# Side-chain substitutions in a minibinder against bacterial Cu-Zn superoxide dismutase

The target, a bacterial Cu-Zn superoxide dismutase, has the sequence: MKYAVLGLIASVTATAALAATPTANLQINLKNSTGGSAGTVTLTEAPNGVLLRLEAKGLTPGWHGLHFHEKGDCSAAGFTSAGAHVHGKASVVHGLLNPNGNEAGDLPNLYVAADGTGTAELFSSYTSLSGAGARPALMDTDGSALVIHANPDDHKTQPIGGAGPRVACGVIPKG

The starting binder, a 64-residue minibinder, has the sequence: QKPGEEEARFIIELIKEILKLANAKDRERLEERFEKFLRSGPTENSAYDFIDFLQWLLSSLERR

Co-folded model of the target and the binder:
């Protein structure tokens, strides 16, 4: 004799959490010391850091140090208005190869080809755009700057790896 | 190449701001690095290394 099973199928929609699309690409312009273009950078929030796509131009051939600087201000001569490197701590040690390194703004060098162009993808595992993962936010109350230096960063020597003068600067706006 | 007038003015401004916040150990560090900068025969490159050191030091003191 017949079983009447009123099965209420509770649809458990496993909402696959759509991986939150990273914040839309933030494209910034790089300017050189004369105020002209030195190319562009696209920054993308990643789950564990910030991805950079660089399309630099008009730079001297060879390796260039570059870093996140703590102020989103490229207006002063020599880009001195950008301030110091982004750091996550009161006591700062520069360098990706320094065993005591703790400078959140540290990045690998950019290679610039003989025609003055540099194209690269770089990753910062020490920063965020908006404070994700308790990493320093590049889009904080002052913003940040991406600064390209004249010389290579040796990734160890204090305070800036011998990177020397600032030759290009791009503003990362405040949040 | 020697540093320009604007770099020199900025160095002086940074040192003044640092001295407002510096303890004795900070001042000793600043003095040692400044003497090294002057004795090396300042160039544009070494002036910017020194500016970056000064900006780092000031930022560190402001966060302390």
């Amino acid at each position: 004799m017949k079983y009447a099973v009123l099965g209420l199928i509770a649809s458990v929609t496993a909402t696959a959490a759509l991986a939150a699309t990273p914040t839309a690409n933030l494209q910034i312009n790089l300017k050189n010391s004369t105020g002209g273009s030195a190319g562009t950078v696209t920054l993308t929030e990643a789950p564990n850091g910030v991805l950079l796509r660089l399309e630099a131009k008009g730079l001297t051939p060879g390796w260039h140090g570059l870093h996140f600087h703590e102020k989103g201000d490229c207006s002063a001569a020599g880009f001195t208005s950008a301030g110091a490197h982004v750091h996550g701590k009161a006591s700062v040690v520069h360098g990706l190869l320094n065993p005591n390194g703790n400078e959140a703004g540290d990045l690998p060098n950019l290679y610039v080809a003989a025609d003055g162009t540099g194209t690269a993808e770089l990753f910062s595992s020490y920063t965020s755009l908006s404070g994700a993962g308790a990493r320093p936010a590049l889009m904080d109350t002052d913003g940040s700057a991406l600064v390209i230096h004249a010389n290579p960063d040796d990734h160890k020597t204090q305070p800036i790896g011998g990177a020397g003068p600032r030759v290009a600067c791009g503003v990362i706006p405040k949040g | 190449q020697k540093p320009g007038e604007e770099e020199a003015r900025f160095i002086i401004e940074l040192i003044k701001e640092i001295l407002k916040l510096a303890n004795a150990k900070d001042r000793e560090r600043l003095e040692e690095r400044f003497e090294k900068f002057l004795r090396s025969g300042p160039t544009e490159n070494s002036a910017y290394d020194f500016i970056d050191f000064l900006q780092w030091l000031l930022s560190s003191l402001e966060r302390r």

The target site consists mostly of loops, including the stretches around Thr80, His87 and Gln158 to Pro165, with Arg166 projecting from a strand. The binder meets it chiefly through helix 3, with help from Phe10 on helix 1. All structures and effects on binding described here come from computation rather than experiment. Each step makes substitutions in the parent sequence, the best binder so far, and is compared with it.

## 1. Positions 55 and 60

Changing Gln55 and Ser60 to Glu, both on helix 3, is predicted to diminish binding greatly. Gln55 hydrogen-bonds to the target's Arg166 and Thr80 backbone and rests against Gly83 and Ala84, while Ser60 bonds to the target's Ala90 backbone. The variant cannot be placed reliably. Glutamate cannot donate hydrogen bonds, which may matter at either position.

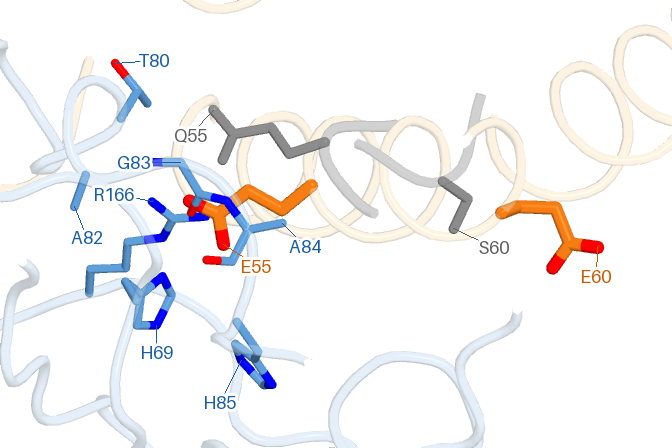
Gln55 and Ser60 to Glu, overlaid on the parent pose near target Thr80, Ala84 and Arg166, with old side chains gray, new ones orange and target residues blue. Throughout, dashed lines are the polar contacts of just the one model drawn; only those that persist from model to model count as bonds in the text.

## 2. Position 49

With Asp49 to Asn on helix 3, predicted binding is essentially unchanged. The amide keeps the hydrogen bond to the target's Gly164 backbone and adds contact with Ile160 and Gly162, so the charge appears dispensable. Binder Asn45 exchanges contact with target Pro165 for a hydrogen bond to Asn151. The substitution is not retained.

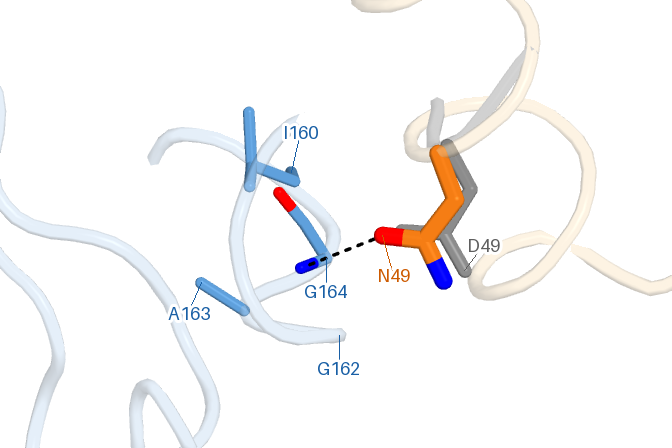
Asp49 to Asn beside target Ile160, Gly162 and Gly164.

## 3. Positions 24, 49, 55 and 63

Together, Ala24 to Pro, Asp49 to Asn, Gln55 to Met and Arg63 to Lys make predicted binding much weaker. Ala24 on helix 2 has no lasting target contact, whereas Arg63 on helix 3 touches target His87 and Ala90. No dependable pose emerges. Methionine cannot reproduce the hydrogen bonds of Gln55, a plausible cause that this combination does not isolate.

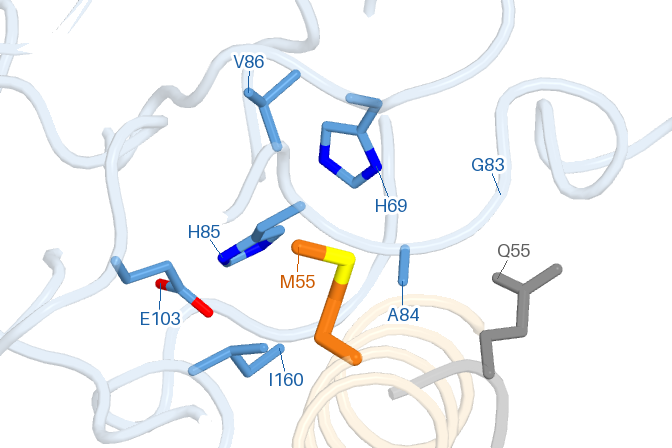
Gln55 to Met, overlaid on the parent pose near target Gly83, Ala84 and His85.

## 4. Position 48

Tyr48 to Leu is predicted to destabilize the complex severely. This helix 3 ring lies against the target's Gly78 and Pro165, and without it the binder's placement is uncertain. A broad aromatic face probably covers glycine and proline better than a shorter, branched side chain can.

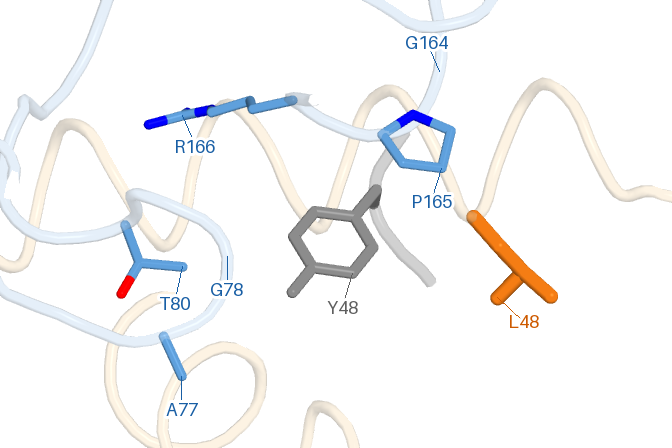
Tyr48 to Leu, overlaid on the parent pose near target Gly78 and Pro165.

## 5. Positions 10, 33, 53 and 63

Predicted binding is reduced by Phe10 to Glu, Arg33 to Phe, Phe53 to Ala and Arg63 to Lys. The original Phe10 and Phe53 cover target Thr80 and Pro159, respectively, while Arg33 on helix 2 has no persistent partner. Removing both rings may cost nonpolar contact, but the uncertain pose leaves the cause open.

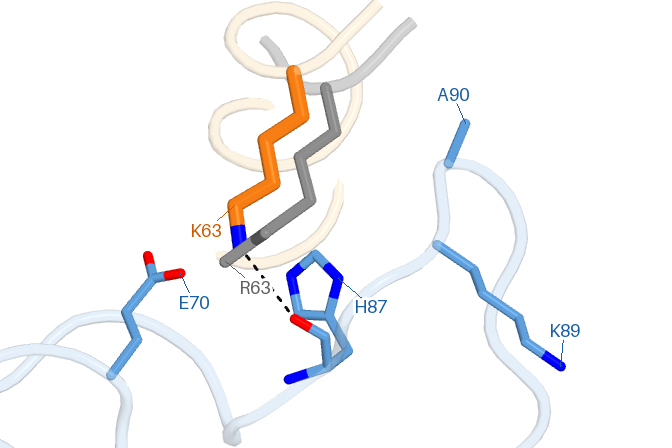
Arg63 to Lys near target Glu70, His87 and Ala90.

## 6. Position 52

Asp52 to Glu, on helix 3, leaves predicted binding about the same and is not kept. Both acids form a salt bridge with target Arg166 and touch Ile160, although binder Asn45 loses its contact with target Pro165. The position evidently has room for an extra methylene.

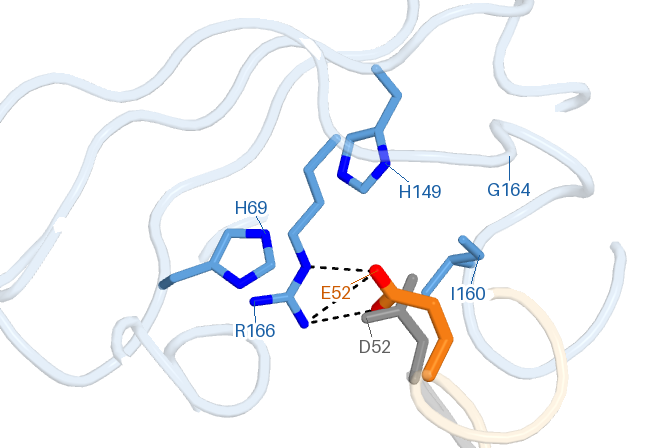
Asp52 to Glu beside target Ile160 and Arg166.

## 7. Positions 24 and 63

Ala24 to Pro with Arg63 to Lys is predicted to boost binding, and this variant becomes the parent sequence. Where arginine hydrogen-bonded to target His87, lysine forms a salt bridge with Glu70. Pro24 stays clear of the target. Helix 1 now meets target Thr80 through Leu14 and Ile18 instead of Phe10, and Leu14 also reaches Ala77; binder Asn45 and Tyr48 lose target Pro165 and Gly78, respectively. The charge pair is an attractive explanation, though proline may contribute through the fold.

Both substitutions were present in step 3. With Asn49 tolerated alone, suspicion there falls further on Met55.

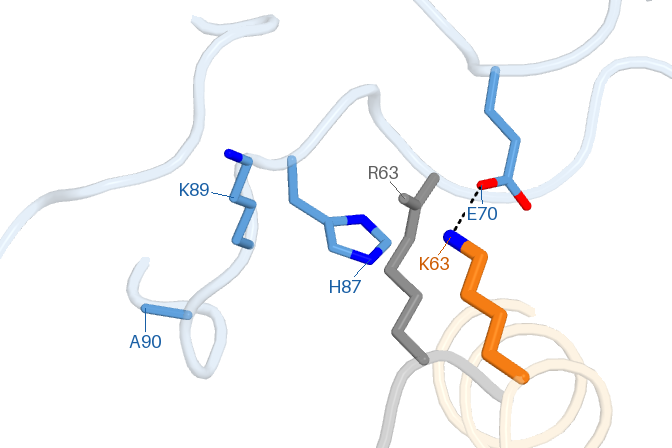
Arg63 to Lys beside target Glu70 and His87.

## 8. Position 56

With Trp56 to Ser on helix 3, predicted binding is improved, and serine is carried forward. Tryptophan lay against target His87 and Val92, whereas serine only grazes Ala84 and Val92. Binder Phe10 returns to target Thr80 in place of the Leu14 and Ile18 contacts, while binder Glu44 reaches target Pro165 and binder Asn45 bonds to target Asn151. Removing the bulky ring may let the helix settle better along the site.

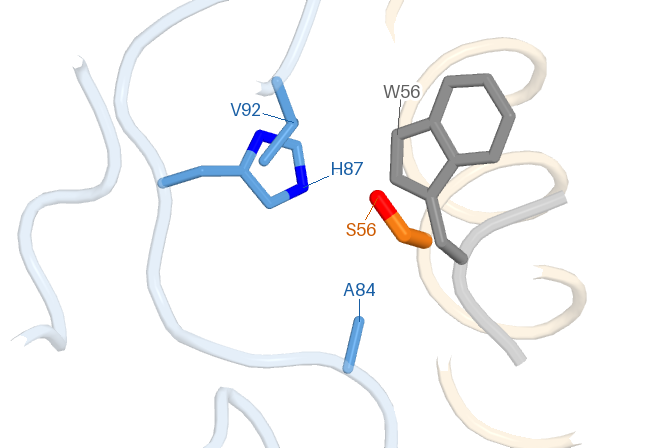
Trp56 to Ser near target Ala84, His87 and Val92.

## 9. Position 10

Phe10 to Glu alone is predicted to make the binder attach far more weakly. The ring that covered target Thr80 is gone, and no trustworthy pose remains. In this parent sequence, glutamate apparently cannot replace that helix 1 contact.

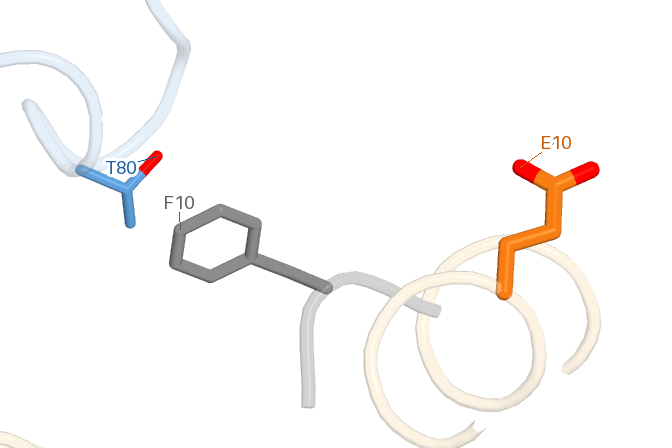
Phe10 to Glu, overlaid on the parent pose beside target Thr80.

## 10. Positions 6, 48, 49 and 63

Glu6 to Asn, Tyr48 to Gln, Asp49 to Glu and Lys63 to Tyr sharply diminish predicted binding. In the parent, Glu6 on helix 1 brushes target Ala77, Tyr48 covers Gly164 and Pro165, Asp49 touches Ile160, and Lys63 engages Glu70 and His87. The variant's placement is unresolved. Losing the ring at 48 or the positive charge at 63 could each be responsible.

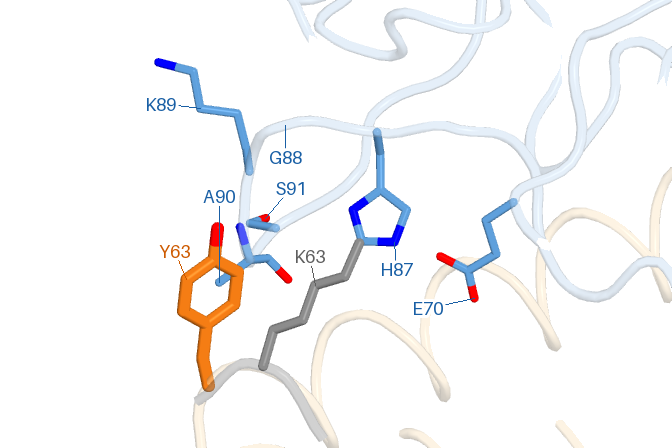
Lys63 to Tyr, overlaid on the parent pose near target Glu70 and His87.

## 11. Position 52

Predicted binding is far weaker after Asp52 to Lys. The salt bridge to target Arg166 and the contact with Ile160 disappear, and the binder adopts another pose in which Lys52 has no stable partner. Since glutamate was tolerated, the likely problem is a positive charge facing arginine.

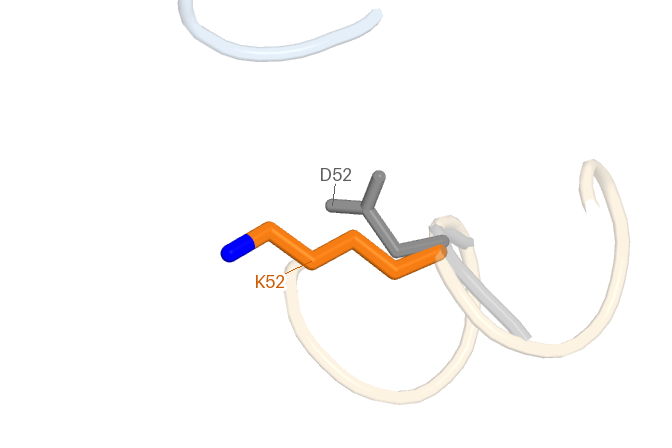
Asp52 to Lys, with the old binder overlaid on the new pose and no target residue close enough to draw.

## 12. Positions 56 and 63

Ser56 to Val with Lys63 to Glu is predicted to destabilize the complex strongly. No reliable pose is found. Glutamate at 63 would face target Glu70, turning attraction into repulsion. Valine, a β-branched residue that helices disfavor, may add a penalty near target Ala84 and Val92.

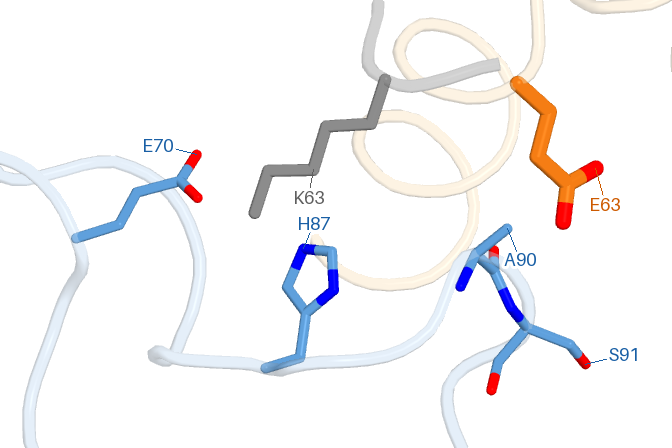
Lys63 to Glu, overlaid on the parent pose near target Glu70 and His87.

## 13. Positions 48 and 60

Tyr48 to His and Ser60 to Ile greatly reduce predicted binding. Histidine offers a smaller, more polar ring to target Gly164 and Pro165, and isoleucine lacks the hydroxyl that bonds to the target's Ala90 backbone. With the pose in doubt, these possible costs cannot be separated.

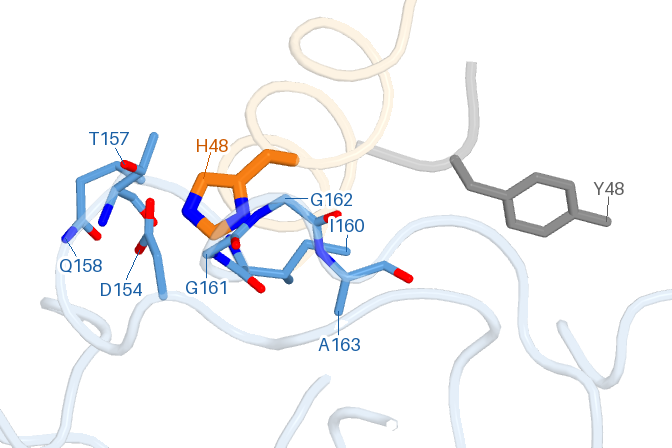
Tyr48 to His, overlaid on the parent pose near target Gln158, Ile160 and Gly162.

## 14. Positions 8, 10, 33 and 49

With Ala8 to Leu, Phe10 to Glu, Arg33 to Trp and Asp49 to Asn, the binder is predicted to bind much more tightly, and all four enter the parent sequence. Arg33 only skimmed target Gln158 and Pro159, whereas tryptophan lies against both. Asn49 keeps the contact with target Ile160 and adds Gly162 and a hydrogen bond to the Gly164 backbone. Glu10 still touches target Thr80, and Leu8 on helix 1 makes no lasting target contact.

Earlier, Glu10 alone was damaging and Asn49 alone was neutral, so context matters. Trp33 may supply an anchor that makes Phe10 dispensable, but no variant tests it separately.

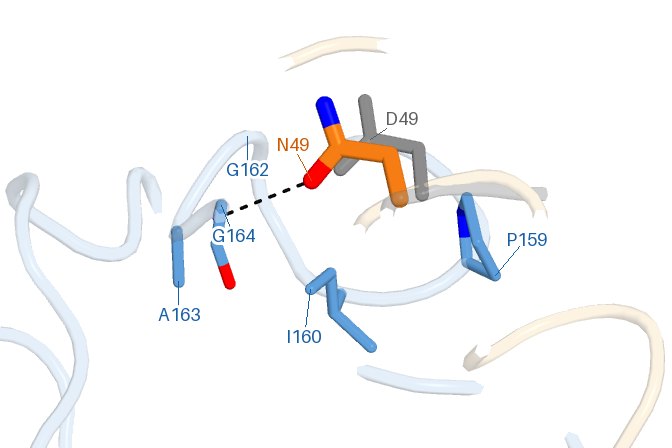
Asp49 to Asn beside target Ile160, Gly162 and Gly164.

## 15. Positions 33, 44, 56 and 60

Predicted binding is weaker with Trp33 to Phe, Glu44 to Leu, Ser56 to Leu and Ser60 to Ile. Phe33 loses target Gln158 and Pro159, and Ile60 trades the bond to the target's Ala90 backbone for glancing contacts. Leu44 on helix 3 keeps target Pro165, while Leu56 meets target His87 and Val92, as tryptophan once did. The added nonpolar bulk seemingly fails to offset the losses.

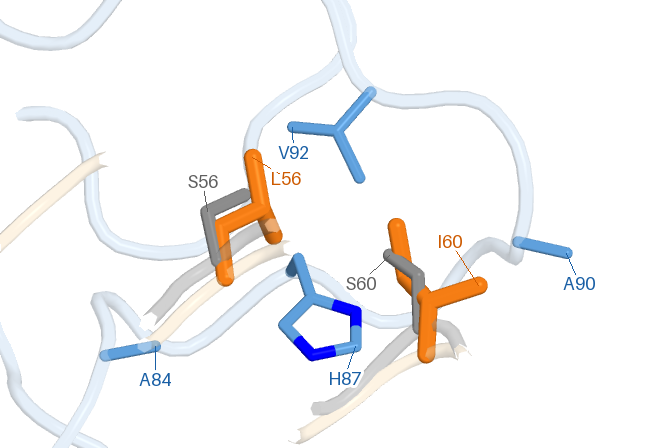
Ser60 to Ile and Ser56 to Leu near target His87, Ala90 and Val92.

## 16. Position 19

Leu19 to Glu has no appreciable effect on predicted binding and is not adopted. Neither residue at this helix 1 position engages the target, which probably explains the tolerance.

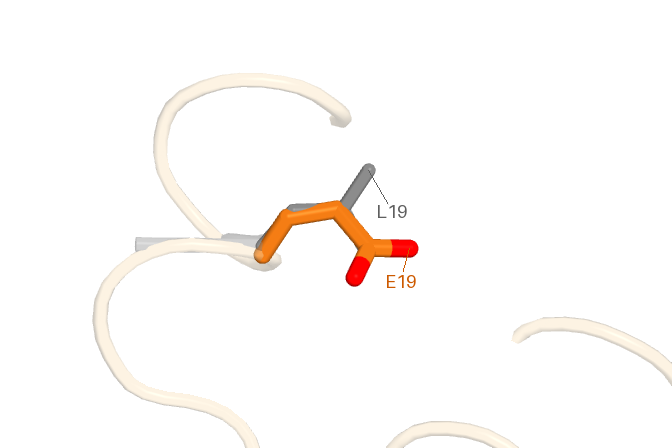
Leu19 to Glu, with no target residue close enough to draw.

## 17. Position 6

After Glu6 to Ala, predicted binding is likewise unchanged, and Glu6 stays. Alanine gives up a faint contact with target Ala77, which appears to contribute little.

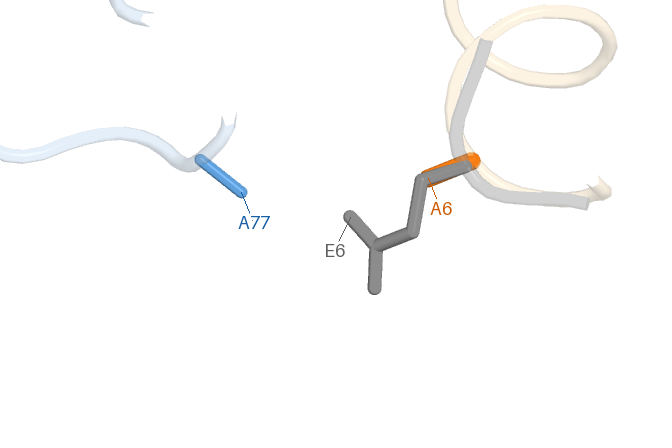
Glu6 to Ala near target Ala77.

## 18. Positions 45, 49, 52 and 59

Asn45 to Tyr, Asn49 to Thr, Asp52 to Pro and Ser59 to Thr are predicted to diminish binding drastically. These helix 3 residues bond, respectively, to the target's Asn151, Gly164 backbone, Arg166, and Glu70 with His87. The variant has no credible pose. Proline removes the salt bridge and probably distorts the helix, although the other substitutions may share responsibility.

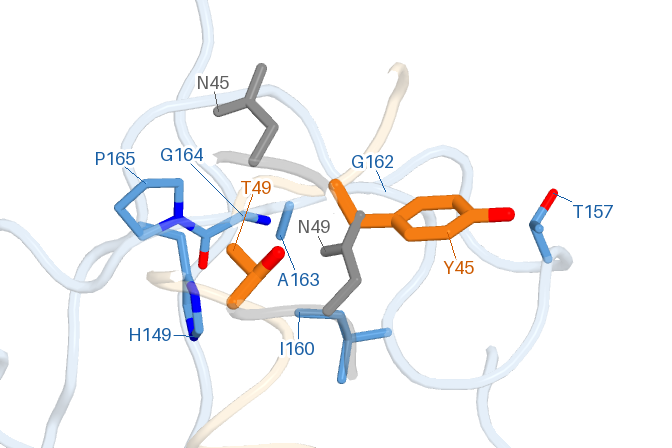
Asn45 to Tyr and Asn49 to Thr, overlaid on the parent pose near target Ile160, Gly164 and Pro165.

## What the target asks of a binder

The best design comes from step 14 and has the sequence: QKPGEEELREIIELIKEILKLANPKDRERLEEWFEKFLRSGPTENSAYNFIDFLQSLLSSLEKR

It differs from the start by Leu8, Glu10, Pro24, Trp33, Asn49, Ser56 and Lys63. Its predicted binding is far stronger, and its interface is modelled with confidence.

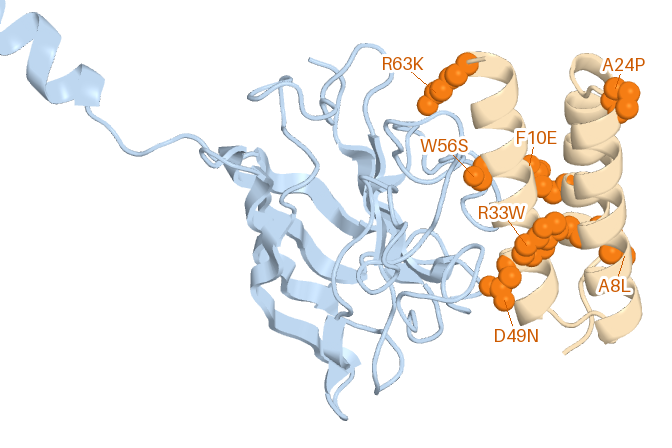
The final complex, with the target pale blue, the binder pale orange and side chains that differ from the start as orange spheres.

The predictions favor a helix 3 that matches the target's charges: an acid at 52 for Arg166 and lysine at 63 for Glu70. Around these they favor retaining neutral hydrogen-bonding side chains, with Asn45 facing target Asn151, Asn49 the Gly164 backbone, Gln55 the Thr80 backbone and Arg166, Ser59 Glu70 and His87, and Ser60 the Ala90 backbone. Aromatic rings suit the target's proline-containing loop, with Tyr48 over Pro165 and with Phe53 and Trp33 at Pro159. Position 56 does better with serine than with tryptophan.

Among single substitutions, the predictions most clearly disfavor a positive charge at 52 and leucine at 48. Evidence against an acid at 63, or against replacing Gln55 or Ser60, comes only from combinations. Positions 6 and 19 tolerate the changes tried, whereas glutamate at 10 is favored only alongside the other substitutions of step 14.